Reading side-chain changes at the interface of a minibinder and a cystatin-domain protein

W72 is the residue to notice first on this target: a large aromatic side chain on a strand, offering a broad greasy surface with an edge that can take part in polar contacts. Close by are K74, which is positively charged, and the small A52. Further along the site come V50, V51, Q49 and N55, then Y83, K85 and K57, and the flexible start of the chain, M1 to Y5. A binder here has to cover greasy patches and answer several lysines at once.

The target is a cystatin domain-containing protein from an unclassified member of the Klosneuvirinae, a group of giant viruses. Every structure and every ranking below is computed, reflecting how favorably a structure prediction model rates each interface; nothing has been measured.

Target sequence: MVGGYSEFAAPDEAANKVLTDNYAAVHAVKGLEDLSLETLLTKYRYARQVVAGLNYKFHITATDGKYEVVIWQKLDSTYSFTYAKKLD

The binder is a 92-residue helical minibinder, and its starting sequence is the first current lead.

Starting binder sequence: SPLAKAQEIYEDFMNYGMSEEYFSLSQEEVLNAAEGQLDQFSELKEHFEFSKKEEKKLKKLQRKLKKVEKKLKKKPKKKERKKIFKEIANEN

This is the structural model for those sequences.
């Protein structure tokens, strides 16, 4: 689905901050428990979508496959962890 | 729960629209936000299964968001935007 999402891009400073700020939630996902923050920041691509804030969609490469993680950065700069899903 | 996430998407936006902070956003930003919230709703419906009762609730929230979007497309003045959010939030 392409919707309002940008093209997927390599890691950058803005996306790194989102993952860093939400690492506890990302690390708690079944299948992502073994990824350190350092490794996580090297093993993703991401897209953005304008919403009421910014919606970040991460594709994270883990040992057993790829995961899609969506984190909503709200207008007040707080976050909502929307979902994680294993891609097949 | 996925229903709780859908409610968060709806309520956060509606609450911003009724708040004083919301008036700092341009008309374009407000419309883009409304469209984006509808897209988030659609994405949740694609990724999760909902009971028949939950689907009925989701359709109601989605209908309200679509109604807000349609009224915002008419480029109301800032004063009128807050009234739109209040009226639609209070619908049954």
């Amino acid at each position: 689905m392409v919707g309002g999402y940008s093209e997927f891009a390599a890691p950058d400073e803005a996306a790194n901050k989102v993952l860093t700020d939400n690492y506890a939630a990302v690390h708690a996902v079944k299948g992502l428990e073994d990824l350190s923050l350092e490794t996580l920041l090297t093993k993703y691509r991401y897209a953005r979508q304008v919403v009421a804030g910014l919606n970040y969609k991460f594709h994270i490469t883990a040992t057993d496959g790829k995961y899609e993680v969506v984190i909503w950065q709200k207008l007040d700069s707080t976050y909502s962890f929307t979902y994680a899903k294993k891609l097949d | 729960s996925p229903l709780a996430k859908a409610q968060e998407i709806y309520e956060d936006f509606m609450n911003y629209g009724m708040s004083e902070e919301y008036f700092s956003l341009s008309q374009e930003e407000v419309l883009n936000a409304a469209e984006g919230q509808l897209d988030q709703f659609s994405e949740l419906k694609e990724h999760f299964e909902f009971s028949k009762k939950e689907e009925k609730k989701l359709k109601k929230l989605q209908r309200k968001l679509k109604k807000v979007e349609k009224k915002l497309k008419k480029k109301p003045k800032k004063k009128e935007r807050k009234k739109i959010f209040k009226e639609i939030a209070n619908e049954n």

Two binder helices do most of the work. On helix 1, K5, E8, I9, D12 and Y16 face W72, K74 and the S80 to T82 stretch. On helix 3, A33, Q37, D39, Q40, E43 and H47 run from A52 and Q49 to Y83 and K85, with F48 just beyond in a loop.

The first mutant carries three changes: I to E at position 9, N to D at position 32 and L to Y at position 44. It is far inferior by the score, and the current lead stays. I9 lies against the target's W72, and E9 still does, but now with a charge where there was a greasy side chain, which probably costs something. D32 has only slight contact with G3 and V50, while Y44 gains contact with T82 and Y83. Three changes came together, so none can be blamed alone.

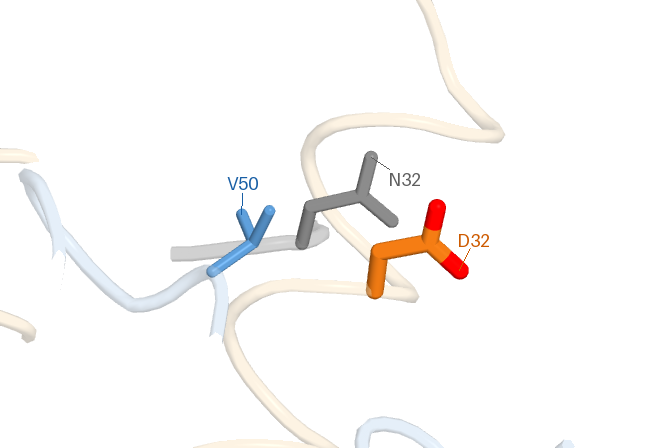
N to D at position 32, near the target's V50, with the old side chain in gray, the new one in orange and target residues in blue. Here and below, any dashes link polar atoms that lie close in one sampled model; the text counts only contacts that most of the models share.

The second mutant pairs G to K at position 36 with D to Q at position 39, both on helix 3. Predicted binding is far weaker, so neither change is kept. G36 sits lightly beside V50 and V51, and D39 hydrogen-bonds to Q49. The model gives no reliable placement for the new side chains. A long, charged lysine in place of a glycine beside two valines is a likely problem, though the pair cannot be separated.

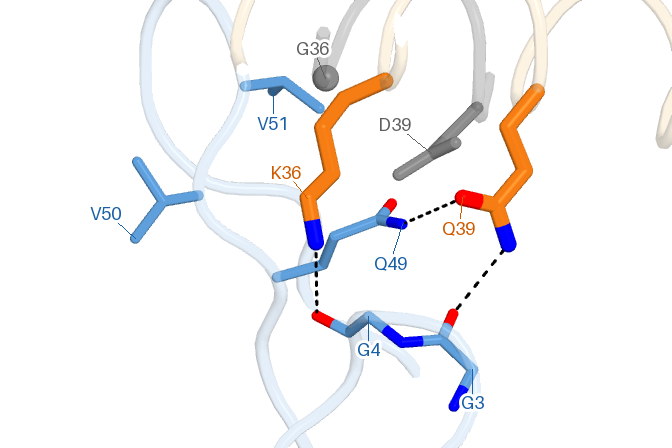
G to K at position 36 and D to Q at position 39, near the target's G3, G4, Q49, V50 and V51.

Next, I to V at position 9 is combined with L to Q at position 44. This mutant ranks much lower than the current lead, which is retained. V9 is a modest trim of the side chain that covers W72, whereas Q44 swaps a greasy side chain near T82 for a polar one. The interface is not confidently modelled, so the contacts do not show which change matters more.

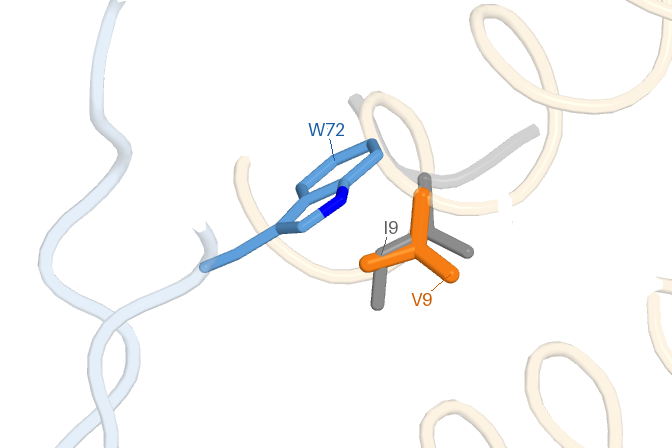
I to V at position 9, near the target's W72.

Another mutant has E to Y at position 8 and Q to E at position 40. The modelled interface deteriorates badly, and the lead does not move. E8 forms a salt bridge with K74, hydrogen-bonds to S80 and lies along W72; tyrosine cannot supply that negative charge. Q40 rests on V51, N55 and W72, where E40 would bring a charge. The new positions are not reliably predicted, so the loss of charge pairing at K74 is only a plausible part of the story.

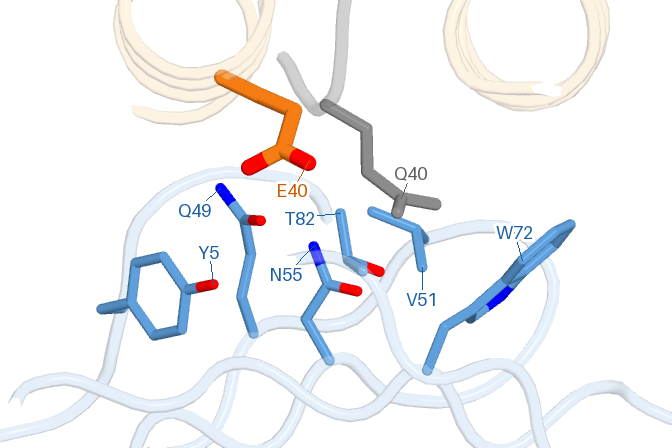
Q to E at position 40, near the target's Y5, Q49, V51, N55, W72 and T82.

Position 8 changes again, now E to I, together with Q to M at position 37. Once more the mutant ranks far worse, and the current lead holds. I8 is greasy and could suit W72, but it has no charge to offer K74. Q37 contacts A52 and hydrogen-bonds to its backbone, which methionine's side chain is poorly equipped to replace. Without a dependable pose, the two effects stay tangled.

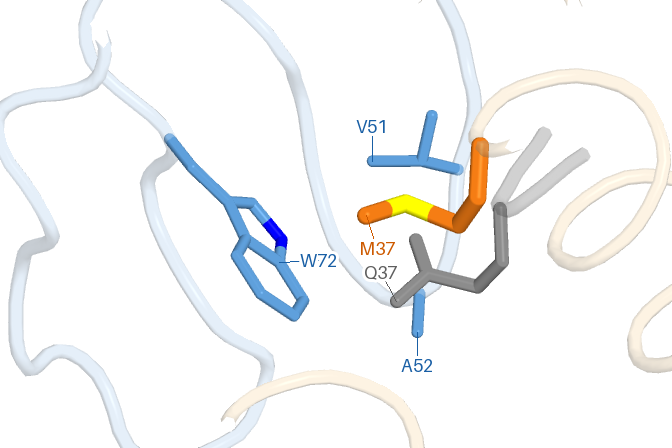
Q to M at position 37, near the target's V51, A52 and W72.

The following mutant changes P to T at position 2 and K to E at position 5. It is inferior by a wide margin, and both changes are dropped. Residue 2 has no steady contact with the target before or after. K5, by contrast, hydrogen-bonds to S80 and to the backbone of F81 and rests on T82; E5 keeps only a faint contact with T82. Losing those hydrogen bonds probably hurts, although contacts from E8, D12 and Q37 thin out too.

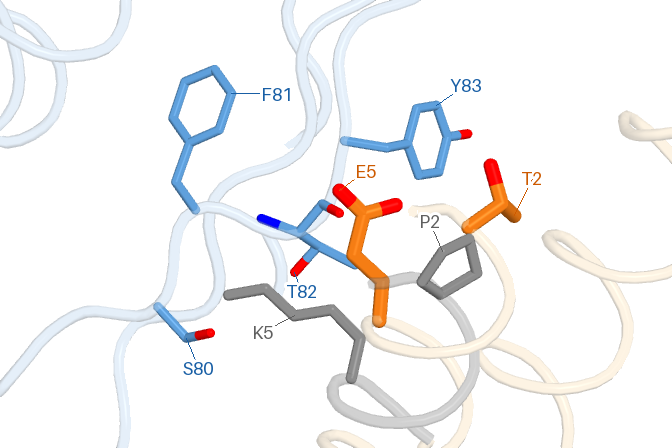
P to T at position 2 and K to E at position 5, near the target's S80, F81, T82 and Y83.

Position 5 returns with K to I, alongside H to N at position 47. Predicted binding is weaker, though not drastically so, and the current lead survives. I5 still covers T82 but makes no hydrogen bonds to S80 or F81. N47 keeps the hydrogen bonds to Y83 and K85 that H47 made, yet no longer lies against Y83, perhaps because it lacks histidine's aromatic ring. The balance between the two losses is unknown.

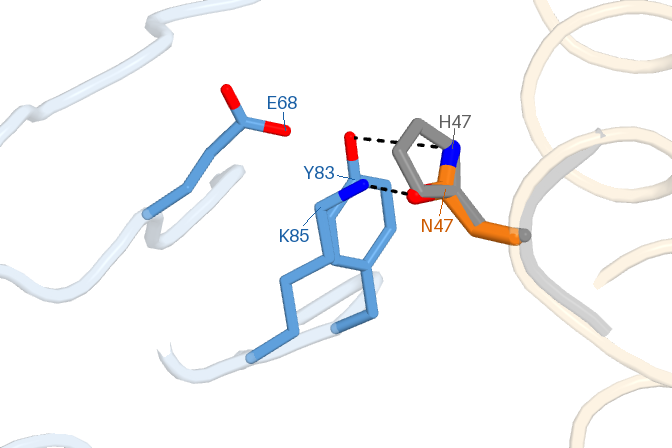
H to N at position 47, near the target's E68, Y83 and K85.

Now I to V at position 9 is tried with A to I at position 33. This mutant ranks better and becomes the current lead, so V9 and I33 are carried forward. V9 stays on W72. A33 touched only A52, while the larger I33 reaches both V51 and A52, and that extra greasy cover is a reasonable explanation. The gain comes despite K5 losing its hydrogen bond to S80. The pair arrived together, so the credit is shared.

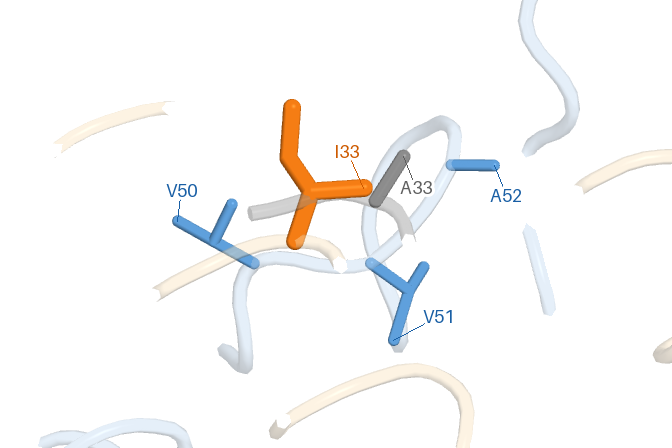
A to I at position 33, near the target's V50, V51 and A52.

From this lead, V to I at position 9 restores the original residue, and N to A is made at position 32. The modelled interface improves again, and the mutant takes over as current lead with I9, A32 and I33. I9 covers W72 just as V9 did. N32 had slight contact with V2, G3 and V50; A32 keeps only a light touch on V50. Removing a polar group beside a valine may help. E43 also gains a hydrogen bond to Y5.

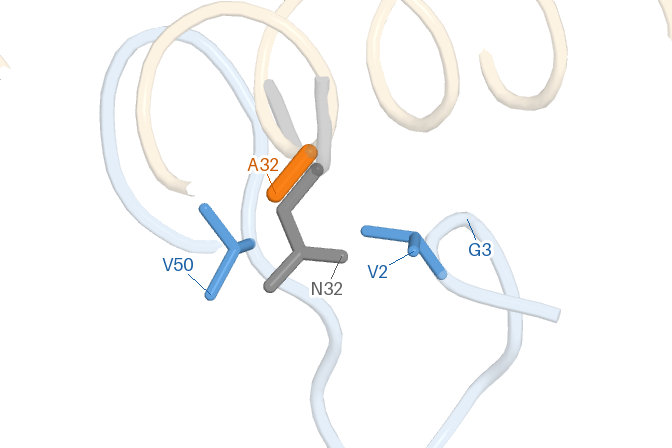
N to A at position 32, near the target's V2, G3 and V50.

E to Y at position 8 is then retested, this time with H to I at position 47. The result is again far weaker predicted binding, and the lead is unchanged. Y8 lies on W72 and hydrogen-bonds to K74, but the salt bridge is gone, and a neutral partner is probably a poorer answer to a lysine. I47 keeps its contact with Y83 and K85. Elsewhere, Q40 comes away from W72, and E43 loses its contacts with Y5 and Y83.

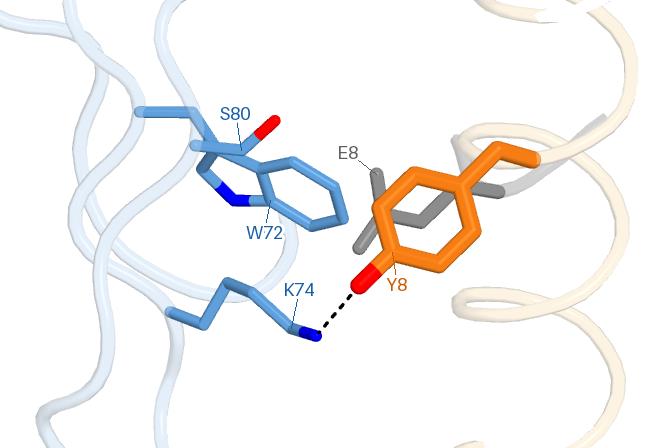
E to Y at position 8, near the target's W72, K74 and S80.

Three changes come next: D to S at position 12, Q to N at position 37 and D to N at position 39. Together they are superior by the score, and all three enter the current lead. S12 stays on W72 but gives up D12's salt bridge with K74; E8 still supplies one, which may be why the loss is tolerated. N37 loses the hydrogen bond to the backbone of A52, and N39 the one to Q49. With so many contacts lost, the contacts do not really explain the gain.

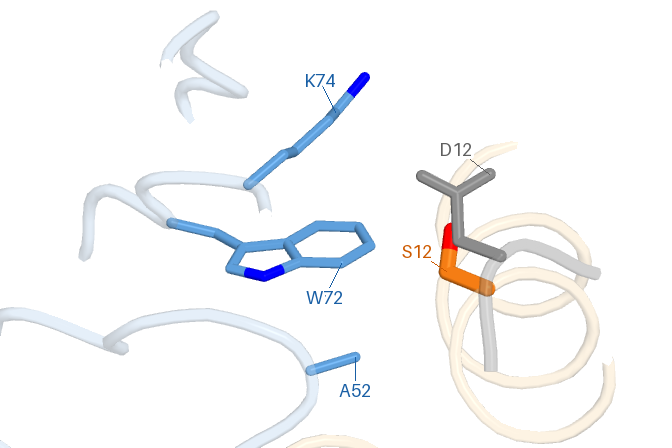
D to S at position 12, near the target's A52, W72 and K74.

A mutant with A to Q at position 32 and A to K at position 89 follows. It ranks about level with the current lead, so the lead is kept. A32 now lies against V2, and Q32 shifts that contact to V50. Residue 89, on helix 5, has no steady contact with the target in either form. Trading one valine for another fits a result with no clear change.

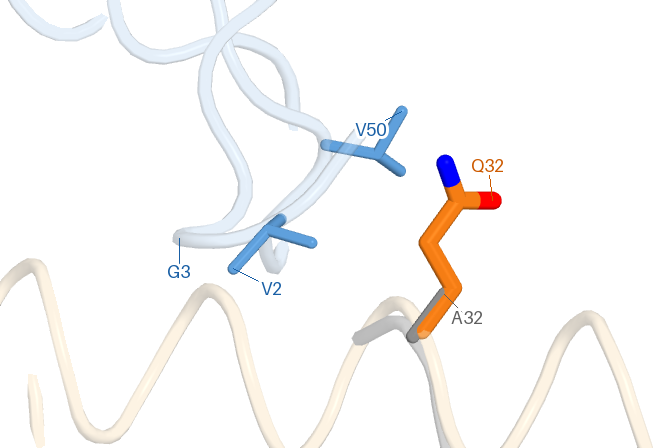
A to Q at position 32, near the target's V2, G3 and V50.

K to R at position 5 is paired with F to M at position 48. The mutant ranks lower, and neither change is adopted. R5 keeps the positive charge and hydrogen-bonds to the backbone of both F81 and T82, one more than K5 manages. M48, however, has only slight contact with T82 and Y83, where F48 lay firmly on Y83. Losing an aromatic partner for that tyrosine is the likelier cost, but not a proven one.

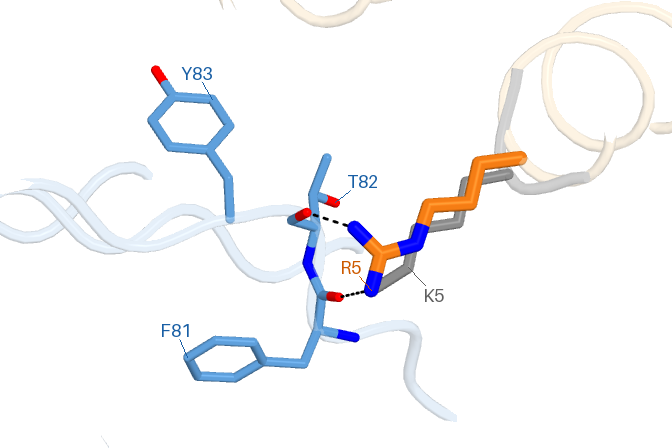
K to R at position 5, near the target's F81, T82 and Y83.

Then N to Y at position 37 is joined by L to S at position 44. Predicted binding drops sharply, and the lead stands. This is instructive, because Y37 looks rich in contacts: it covers V51, A52 and W72 and hydrogen-bonds to the backbone of A52. Yet I9 loses W72, Q40 leaves V51, and E43 drops its hydrogen bond to Y5. S44, small and polar, also loses L44's contact with T82. The bulky tyrosine may displace its neighbors.

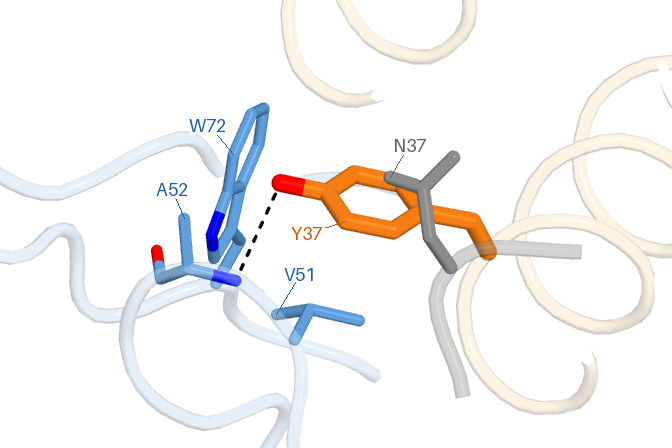
N to Y at position 37, near the target's V51, A52 and W72.

E to Y at position 28 and E to D at position 43 make the next mutant. It is inferior by the score, and the current lead remains. Y28 gains contact with V2. E43 had a salt bridge with K57 and a hydrogen bond to Y5; D43 has the same charge on a shorter side chain, keeps only a light touch on Y5 and loses K57. That shortened reach is a plausible reason, though Y28 came with it.

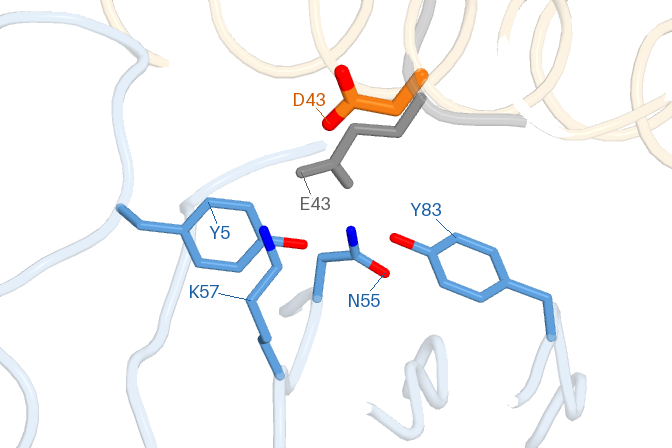
E to D at position 43, near the target's Y5, N55, K57 and Y83.

The next mutant combines I to V at position 33, G to R at position 36 and Q to V at position 40. It ranks far worse, and the lead is not replaced. I33 covers V50 and V51, G36 sits lightly beside them, and Q40 contacts V51 and N55. The model places none of the new side chains reliably. As with lysine earlier, a large charged residue at position 36 is a suspect, but the three changes cannot be told apart.

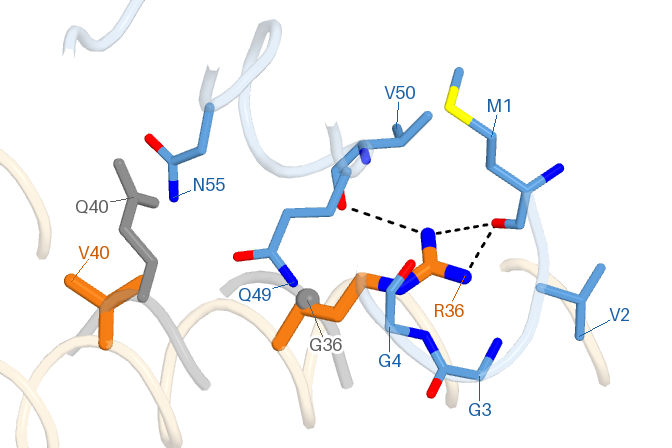
G to R at position 36 and Q to V at position 40, near the target's M1, V2, G3, G4, Q49, V50 and N55.

That closes the series. The best design is the mutant that brought in S12, N37 and N39, on top of A32 and I33; it ranks far better than the starting binder.

Final binder sequence: SPLAKAQEIYESFMNYGMSEEYFSLSQEEVLAIAEGNLNQFSELKEHFEFSKKEEKKLKKLQRKLKKVEKKLKKKPKKKERKKIFKEIANEN

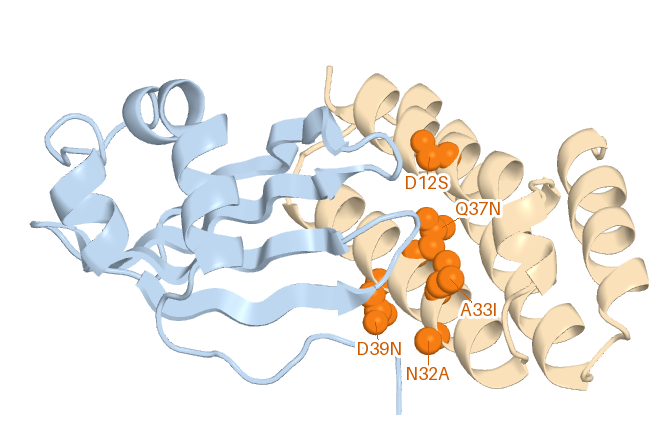
The whole final complex, with the target in pale blue, the binder in pale orange and the side chains that differ from the start as orange spheres.

What does this target want from a binder, as far as the predictions go? They favor a greasy residue at position 9 against W72: isoleucine and valine both appear in improved designs, while glutamate appears only in a poor one. Position 8 should stay glutamate to pair with K74, since tyrosine, tried twice, and isoleucine all came with large losses. Position 12 can be serine while E8 remains.

On helix 3, isoleucine at position 33 suits the V50, V51 and A52 patch. Position 32 accepts alanine or glutamine about equally. Position 36 is best left as glycine, as both lysine and arginine came with heavy losses. Position 40 favors the neutral, polar glutamine beside V51 and N55, and position 43 favors glutamate, long enough to reach K57 and Y5. Asparagine at positions 37 and 39 belongs to the best design, but its own contribution is unproven.

Around T82, Y83 and K85, the predictions favor keeping K5, L44, H47 and F48. Each replacement there came in a lower-ranked mutant, always with a partner change, so these are cautions and not proofs. The broader lesson is to avoid unpaired charge on greasy surfaces, to avoid bulk where the fit is close, and to judge a new contact by what the rest of the interface gives up for it.